# Reshaping a minibinder's interface with a phosphatase

The target was phosphorylated carbohydrates phosphatase from Eubacteriales, and the binder was a 91-residue minibinder. All structures and binding effects described here come from computation, not measurement.

Target sequence: MIKGAIFDVDGTLLDSMPTWHDLGSRYLRRLGLDAEPGLNEKLFTLSFEEGAAYMRERYHLSQDPAEIIQEILHMIADFYAEEVDFKPGMQSLLDFLIQQQIPMVIASSGHHEHIEKALLRLGYREAFLRILTCSEVGAGKSQPRIYLEASQILQAVPSEILVFEDALYAVQTASQAGFPVVGIYDTDSSQDEQMVRSLSRFYLKDINQDRIALEKWIKGEWRA

Starting design: RRRRRDDDDDDDDRRRRRRRRSRDRERARRRLRRKLDAAAAERAAEDDDDDDDDGEAGWYRAMAALLDGTAPFSHFKTFTMQDLYMLVKYF

Backbone model:
């Protein structure tokens, strides 16, 4: 019997991971400029200051490097506040859990304000009892603390709570702490798909199709 | 005719690539951990309420400050976009 659910955000609830790979080209596009091929890969391993200086010189920007950095950070916040969407099929899964009166908590390594604003815009902020971040908990998802704090909020034991996650390291932590895991496909974590499947009670590669068996199991229609 | 050898070679290649990606990811995690330790220690040395900035709590506060733009500019000379990606995805 399931009494609660814990959701990861980036790569699980939200289709946000592609944006983290193309920050440079997105920034230049906001300025009306076209990025050179390979820009994002080059910037990815530079420090923020090095990347800002490179773009300033390469694209003849008038901003100082510090201003460029702040504009990029503001752009990231704007992406969550104004653009990001649920993974396809995830809204229907959330609606099912709401209908079943299963309380939900977020457990994320991301930034609280980004998550808050995305959920407000998508109309689902009130569906979650709490947004827990690793910053607020003081521990990352290599330790079970964030999931255990979520279980306290849900007033249930780990075996009664589904953890929705896409990344293998977090799936391992949640599984080892006694939570049944629902693994979620994401392109950025797809190299670990077989291991995630092996540790998951259910794996949703196409959420619209694969949620059906999970939902029947939650309702007790699939008990064997 | 050569299918048995090709199959064996393909399996070995896939296993080697998986192990390489795992080692590269772990190296990136160790490098990031060292940067976070330094950032957390720097905050602890500067302030009266510094015991909240030690250890992993300090790490995630440093990350939050990078994301909201309140971090010391010296951190923007050290941390990369890859570092933030690793924190959001793998930490």

The binder's helix 2 lay along target C134, S135 and G138–G140, and the following loop paired its backbone with target F48 and E49. Helix 3 set M81, L84, Y85 and V88 against a hydrophobic surface that included target M17, W20, F44 and F48, while its K89 formed salt bridges with target D166 and D186. Helix 1 added a salt bridge from R25 to target D192.

Each trial was built on and compared with the template, the best design up to that point.

## Trial 1: E56L, Y85H, K89E

With E56L, Y85H and K89E, predicted binding was much weaker. No reliable pose emerged, leaving only the old contacts as a guide. Binder E56 had hydrogen-bonded to target G140 and Q143, which a leucine side chain cannot do, and binder Y85 to target D188. K89E may also have turned attraction to the target's aspartates into repulsion.

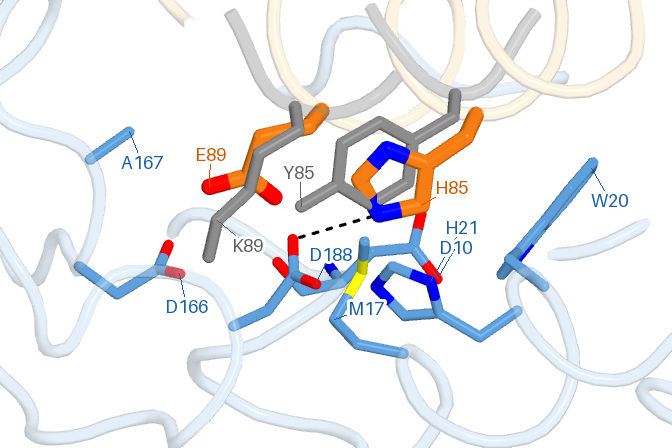
K89E and Y85H near target M17, D166 and D188, with old side chains gray, new ones orange and target residues blue. Only one of the repeated predictions is pictured each time, with dashes for its possible hydrogen bonds; the text goes by what most predictions agree on, which may be fewer bonds.

## Trial 2: R29E, Y60S, L67K, Y90F

Together, R29E, Y60S, L67K and Y90F were expected to reduce affinity. In helix 2, serine only grazed the surface around target S135 that tyrosine had covered. Binder K67 exchanged packing against target W20 and H111 for hydrogen bonds to target S109 and S135, perhaps too little to repay the lost hydrophobic contact.

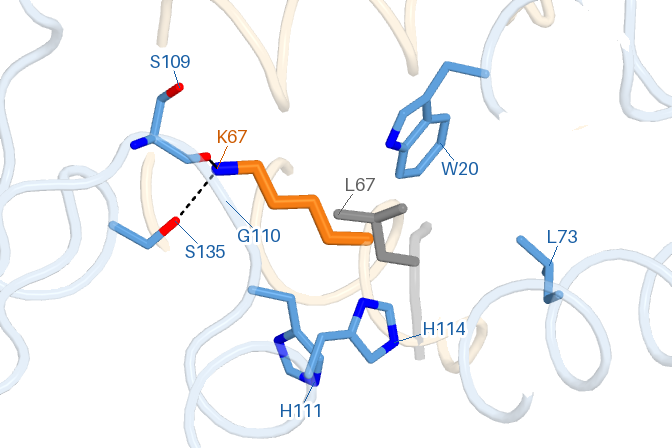
L67K among target W20, S109, H111 and S135.

## Trial 3: E56N, F76I, T80A, V88F

Predicted binding was far weaker after E56N, F76I, T80A and V88F, and the binder could not be placed confidently. Its V88 had fitted against target D10 and W20, where a phenyl ring may be too bulky. The smaller loop residues may also have loosened packing along target T45–F48.

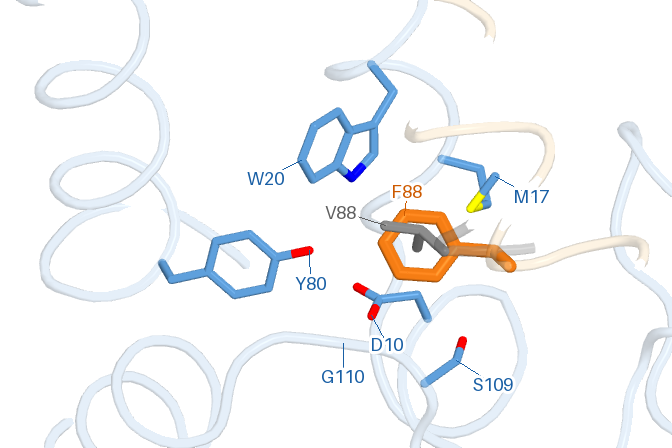
V88F beside target D10, W20 and S109.

## Trial 4: S22R, Y60Q, M81F

S22R, Y60Q and M81F were expected to enhance affinity, and this variant became the template. Binder F81 kept methionine's contacts with target F44 and F48, reached target L43, I69 and I72, and made a backbone hydrogen bond to target L46. The ring plausibly filled this hydrophobic pocket better. However, binder Q60 also gained hydrogen bonds to target S135, and R22 brushed target Q172, so no single substitution could be credited.

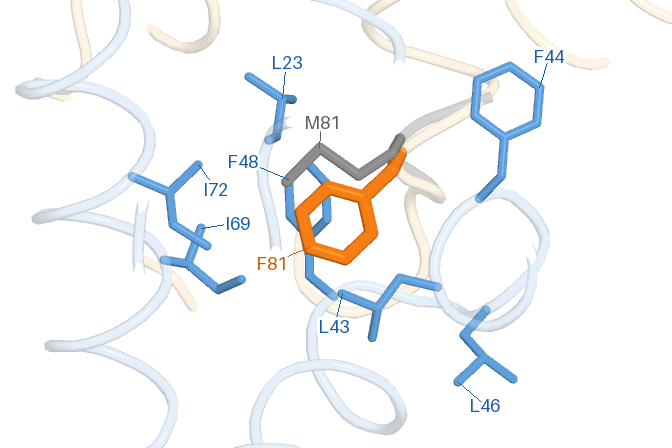
M81F among target L43, F44, F48, I69 and I72.

## Trial 5: R25G, F81E, Q82S, K89V

The combination of R25G, F81E, Q82S and K89V made predicted binding much weaker, with no dependable pose. Glutamate at binder position 81 would bring charge into a hydrophobic pocket, where shedding water is costly. R25G and K89V also removed the salt-bridge partners of target D192 and D166.

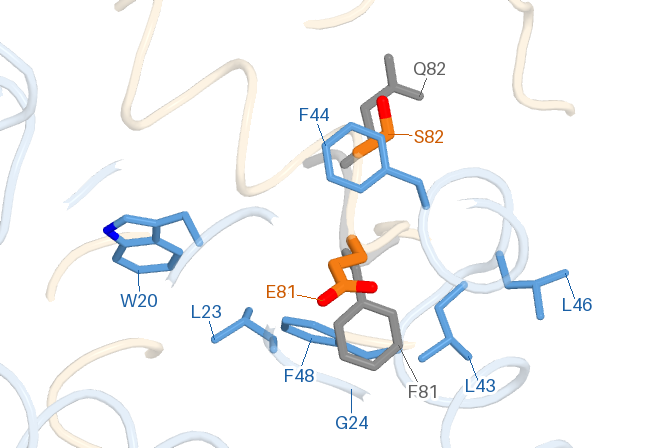
F81E and Q82S near target L43, F44 and F48.

## Trial 6: Q60Y, L66A, F81M, Y85P

Q60Y, L66A, F81M and Y85P were expected to reduce affinity greatly. Two substitutions restored starting residues, while L66A gave up packing against target F48. Binder P85 touched target W20 and H21 but lacked tyrosine's hydrogen bond to target D188. Having no backbone NH, proline may also have distorted helix 3.

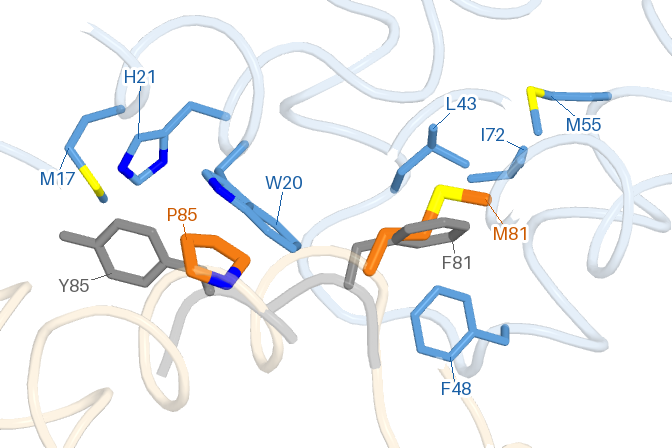
F81M and Y85P near target W20, H21, L43 and F48.

## Trial 7: L87Y, K89I, Y90L

Predicted binding was weaker with L87Y, K89I and Y90L, all in helix 3. Binder Y87 and L90 still contacted target S109 and Y169, respectively. Binder I89 kept packing against target M17 but lost lysine's polar contacts, including the salt bridge to target D166, a plausible source of the decline.

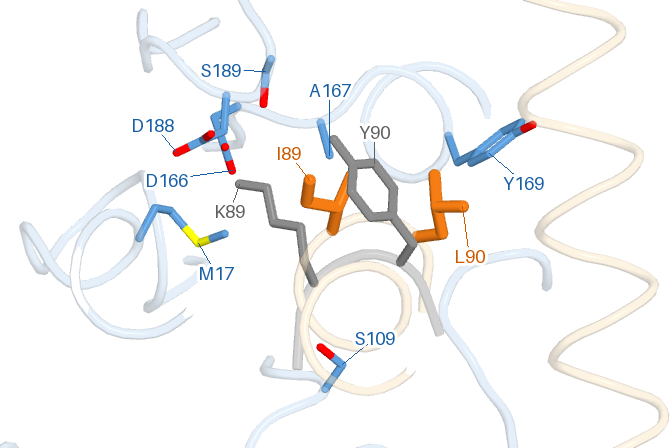
K89I and Y90L beside target M17, D166 and Y169.

## Trial 8: E56W, T80E, Q82Y, Y90F

For E56W, T80E, Q82Y and Y90F, predicted binding was far weaker. Binder W56 found no lasting partner, E80 lost contact with target T45, and Y82 lacked the backbone hydrogen bond to target F44. Binder F90 only skimmed target Y169, and Q60 lost its hydrogen bonds to target S135. These scattered losses may have added up.

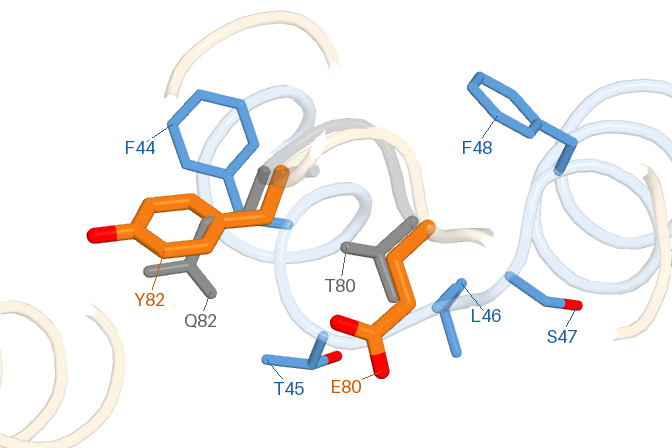
T80E and Q82Y along target F44–F48.

## Trial 9: Q60N, F76K, V88I, F91M

Introducing Q60N, F76K, V88I and F91M was expected to reduce affinity sharply. The binder's shorter N60 no longer hydrogen-bonded to target S135. F76K replaced aromatic packing against target F48 with a charged residue beside target I69, probably a poor exchange. Binder I88 retained valine's contacts, while M91 kept the backbone hydrogen bonds but lost packing against target G140.

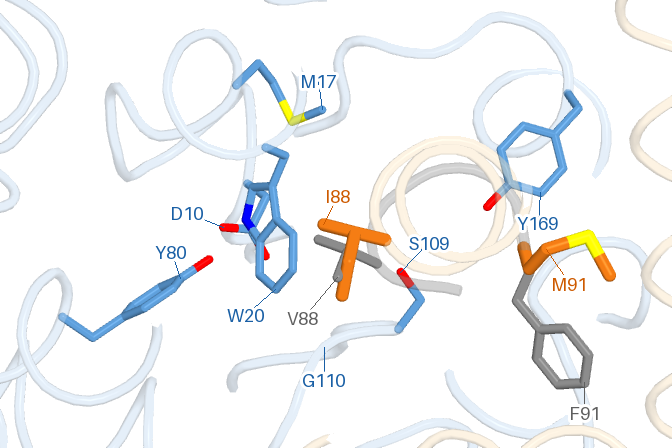
V88I and F91M near target D10, W20 and Y169.

## Trial 10: R18L, F81V, L84F

R18L, F81V and L84F left predicted binding much weaker. Binder L18 picked up target Q191, but V81 fell short of target I69 and I72. Binder F84 kept target F48 while losing target W20 and L73. Both helix 3 positions stayed hydrophobic, suggesting that shape mattered as well.

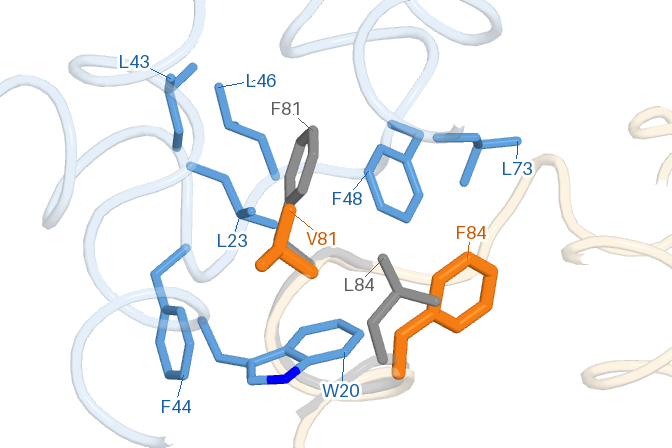
F81V and L84F among target W20, F44, F48 and L73.

## Trial 11: Q60L, F79Y, T80Y, Q82S

Predicted binding was stronger with Q60L, F79Y, T80Y and Q82S, and all four were carried into the new template. Binder L60 traded hydrogen bonds for packing against target C134, S135 and A139, suggesting that this patch also accepts a nonpolar partner. Both loop tyrosines kept their predecessors' contacts, and S82 still touched target F44 without the backbone hydrogen bond. Helix 1 may have contributed too: its D24 and R25 reached target F44, and R25 formed a salt bridge with target D188.

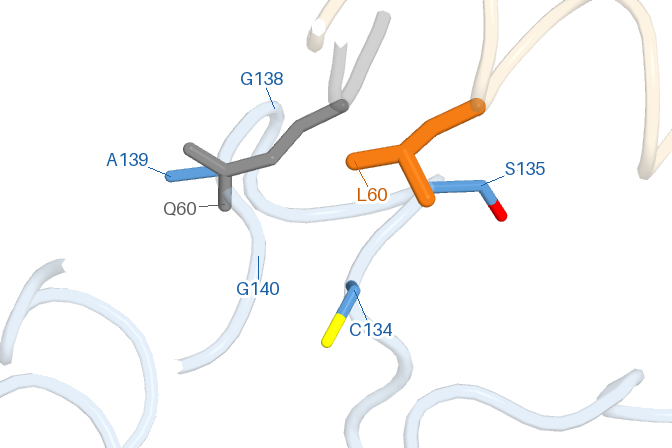
Q60L beside target C134, S135 and A139, with the old binder laid onto the new pose.

## Trial 12: D24G, L67Y, K77L, Y80L

D24G, L67Y, K77L and Y80L were expected to reduce affinity greatly. The pose was unreliable, so the cause remained unclear. Every replaced residue had touched the target: D24 at target F44, L67 at target H111 and H114, K77 at target E49, and Y80 along target T45–S47.

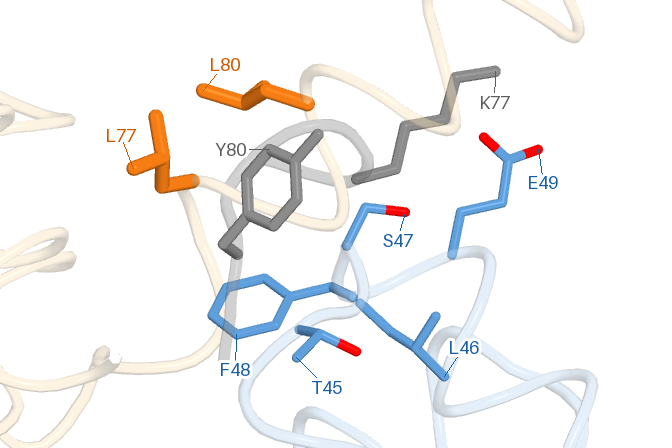
Y80L and K77L along target T45–E49, with the variant laid onto the template's pose.

## Trial 13: A57Q, L66Y, L84V, K89N

After A57Q, L66Y, L84V and K89N, predicted binding was far weaker. In helix 2, Q57 lost target G138 and Y66 lost target F48, possibly because both were too large. In helix 3, the shorter V84 reached only target W20, and neutral N89 lacked the salt bridge that this template's lysine made with target D188.

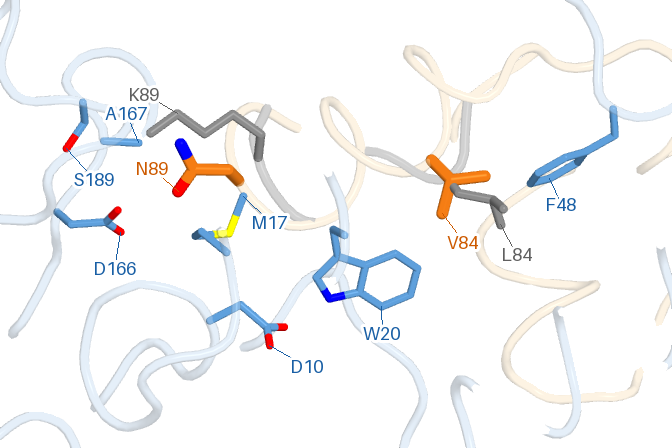
K89N and L84V near target M17, W20, F48 and S189.

## Trial 14: R61S, Y80N, F81M

The variant carrying R61S, Y80N and F81M had weaker predicted binding. Binder R61 had made little contact to lose, and N80 exchanged packing against target T45 for a hydrogen bond to the backbone of target S47. Binder M81 no longer reached target G51, I69 or I72, again suggesting that phenylalanine filled the pocket better.

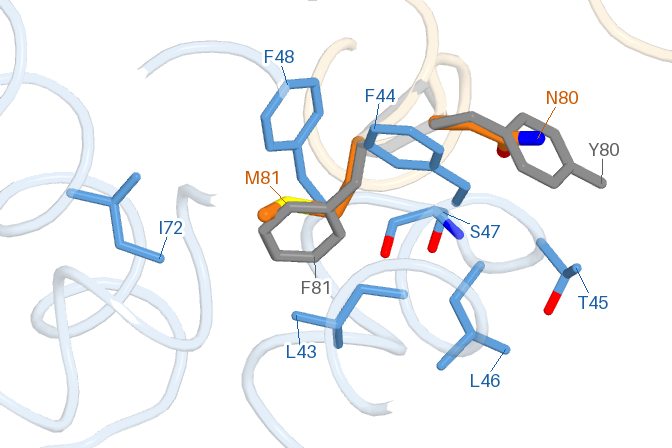
F81M and Y80N near target T45, S47, F48 and I72.

## Trial 15: Y79F, S82M, V88N

Y79F, S82M and V88N were expected to reduce affinity sharply, and no trustworthy pose resulted. Binder V88 had nestled against target D10, M17 and W20, where asparagine might bury an amide without suitable hydrogen-bond partners. The longer side chain at binder position 82, beside target F44, could also have interfered.

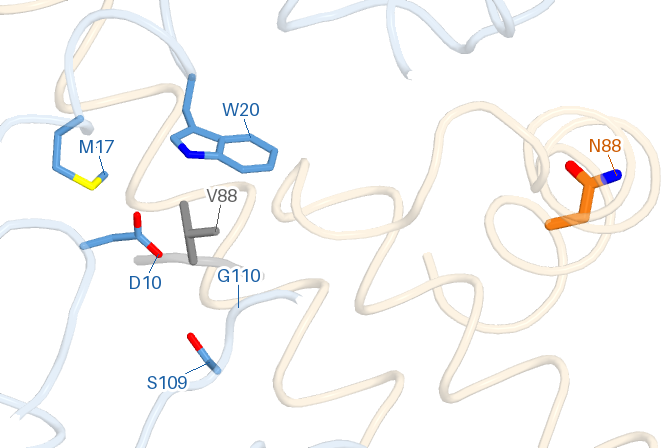
V88N near target D10, M17 and W20, with the variant placed on the template's pose.

## Trial 16: F73Y, S82M, V88N

With F73Y, S82M and V88N, predicted binding was much weaker and the placement uncertain. The binder's loop residue F73 had lain against target F48, E49, P65, A66 and I69. An added hydroxyl might fit poorly there, but its effect could not be separated from the two repeated substitutions.

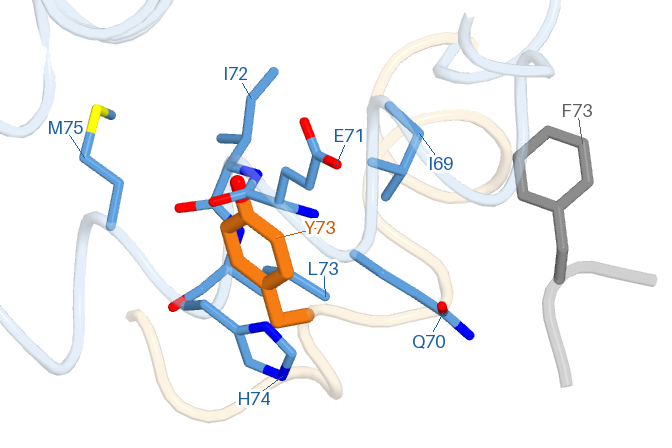
F73Y with target I69–M75, the variant superimposed on the template's pose.

## Trial 17: L60Q, Y79F, V88N

Combining L60Q, Y79F and V88N was expected to reduce affinity greatly, again without a reliable pose. Binder Q60 and F79 had both belonged to an earlier template, and S82M was absent. This pointed toward the polar asparagine beside target W20, without isolating it.

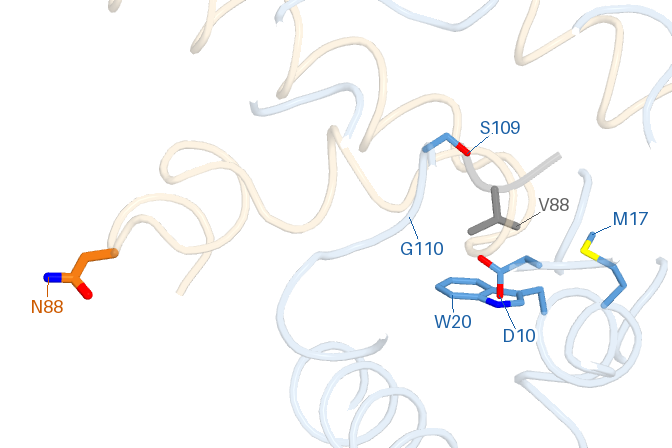
V88N beside target W20, S109 and G110, with the variant overlaid on the template's pose.

## Trial 18: K77A, S82M, V88N

K77A, S82M and V88N gave far weaker predicted binding and no convincing placement. Alanine removed most of a side chain that had rested against target E49. Still, every variant containing V88N had fared similarly, making it the likeliest shared cause.

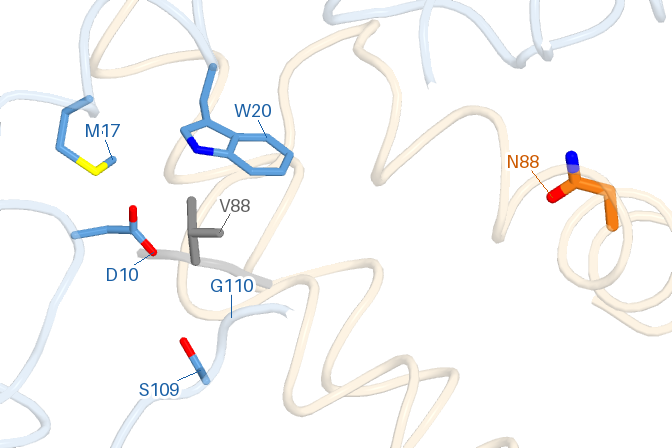
V88N among target D10, M17 and W20, with the variant set onto the template's pose.

## The overall best design

The trial 11 design ranked best, with a confidently modelled interface and stronger predicted binding than the start. It differed from the start by S22R, Y60L, F79Y, T80Y, M81F and Q82S.

Final sequence: RRRRRDDDDDDDDRRRRRRRRRRDRERARRRLRRKLDAAAAERAAEDDDDDDDDGEAGWLRAMAALLDGTAPFSHFKTYYFSDLYMLVKYF

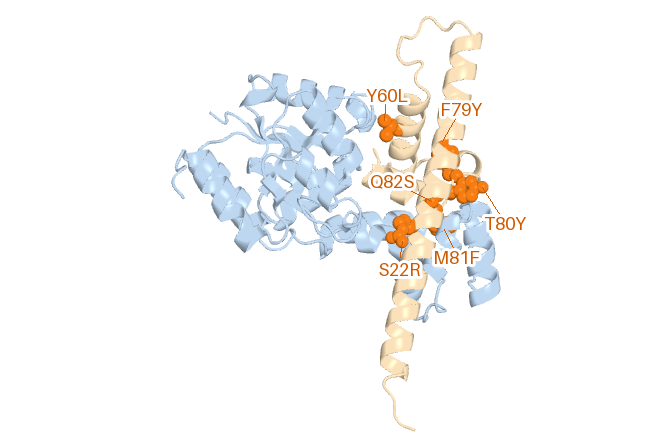
The final complex, with the target pale blue, the binder pale orange and side chains that differ from the start as orange spheres.

## What this target wants from a binder

Because substitutions always came in groups, these preferences are inferences. The predictions favor a closely fitted helix 3: phenylalanine at 81 for the pocket lined by target L43, F48, I69 and I72, with leucine at 84 and valine at 88 against target W20. They also favor binder Y85 and K89, which combine packing against target M17 with polar bonds to nearby aspartates.

In the binder's loop, the predictions favor aromatic residues at 73, 76, 79 and 80, along with backbone pairing to target F48 and E49. In helix 2, they favor a small residue at 57 and leucines at 66 and 67. Binder position 60 appeared more flexible, since glutamine and leucine each featured in an improved design.

The predictions argue against a small or charged residue at binder position 81, proline within helix 3, a bulkier or polar residue at 88, and loss of the positive charge at 89.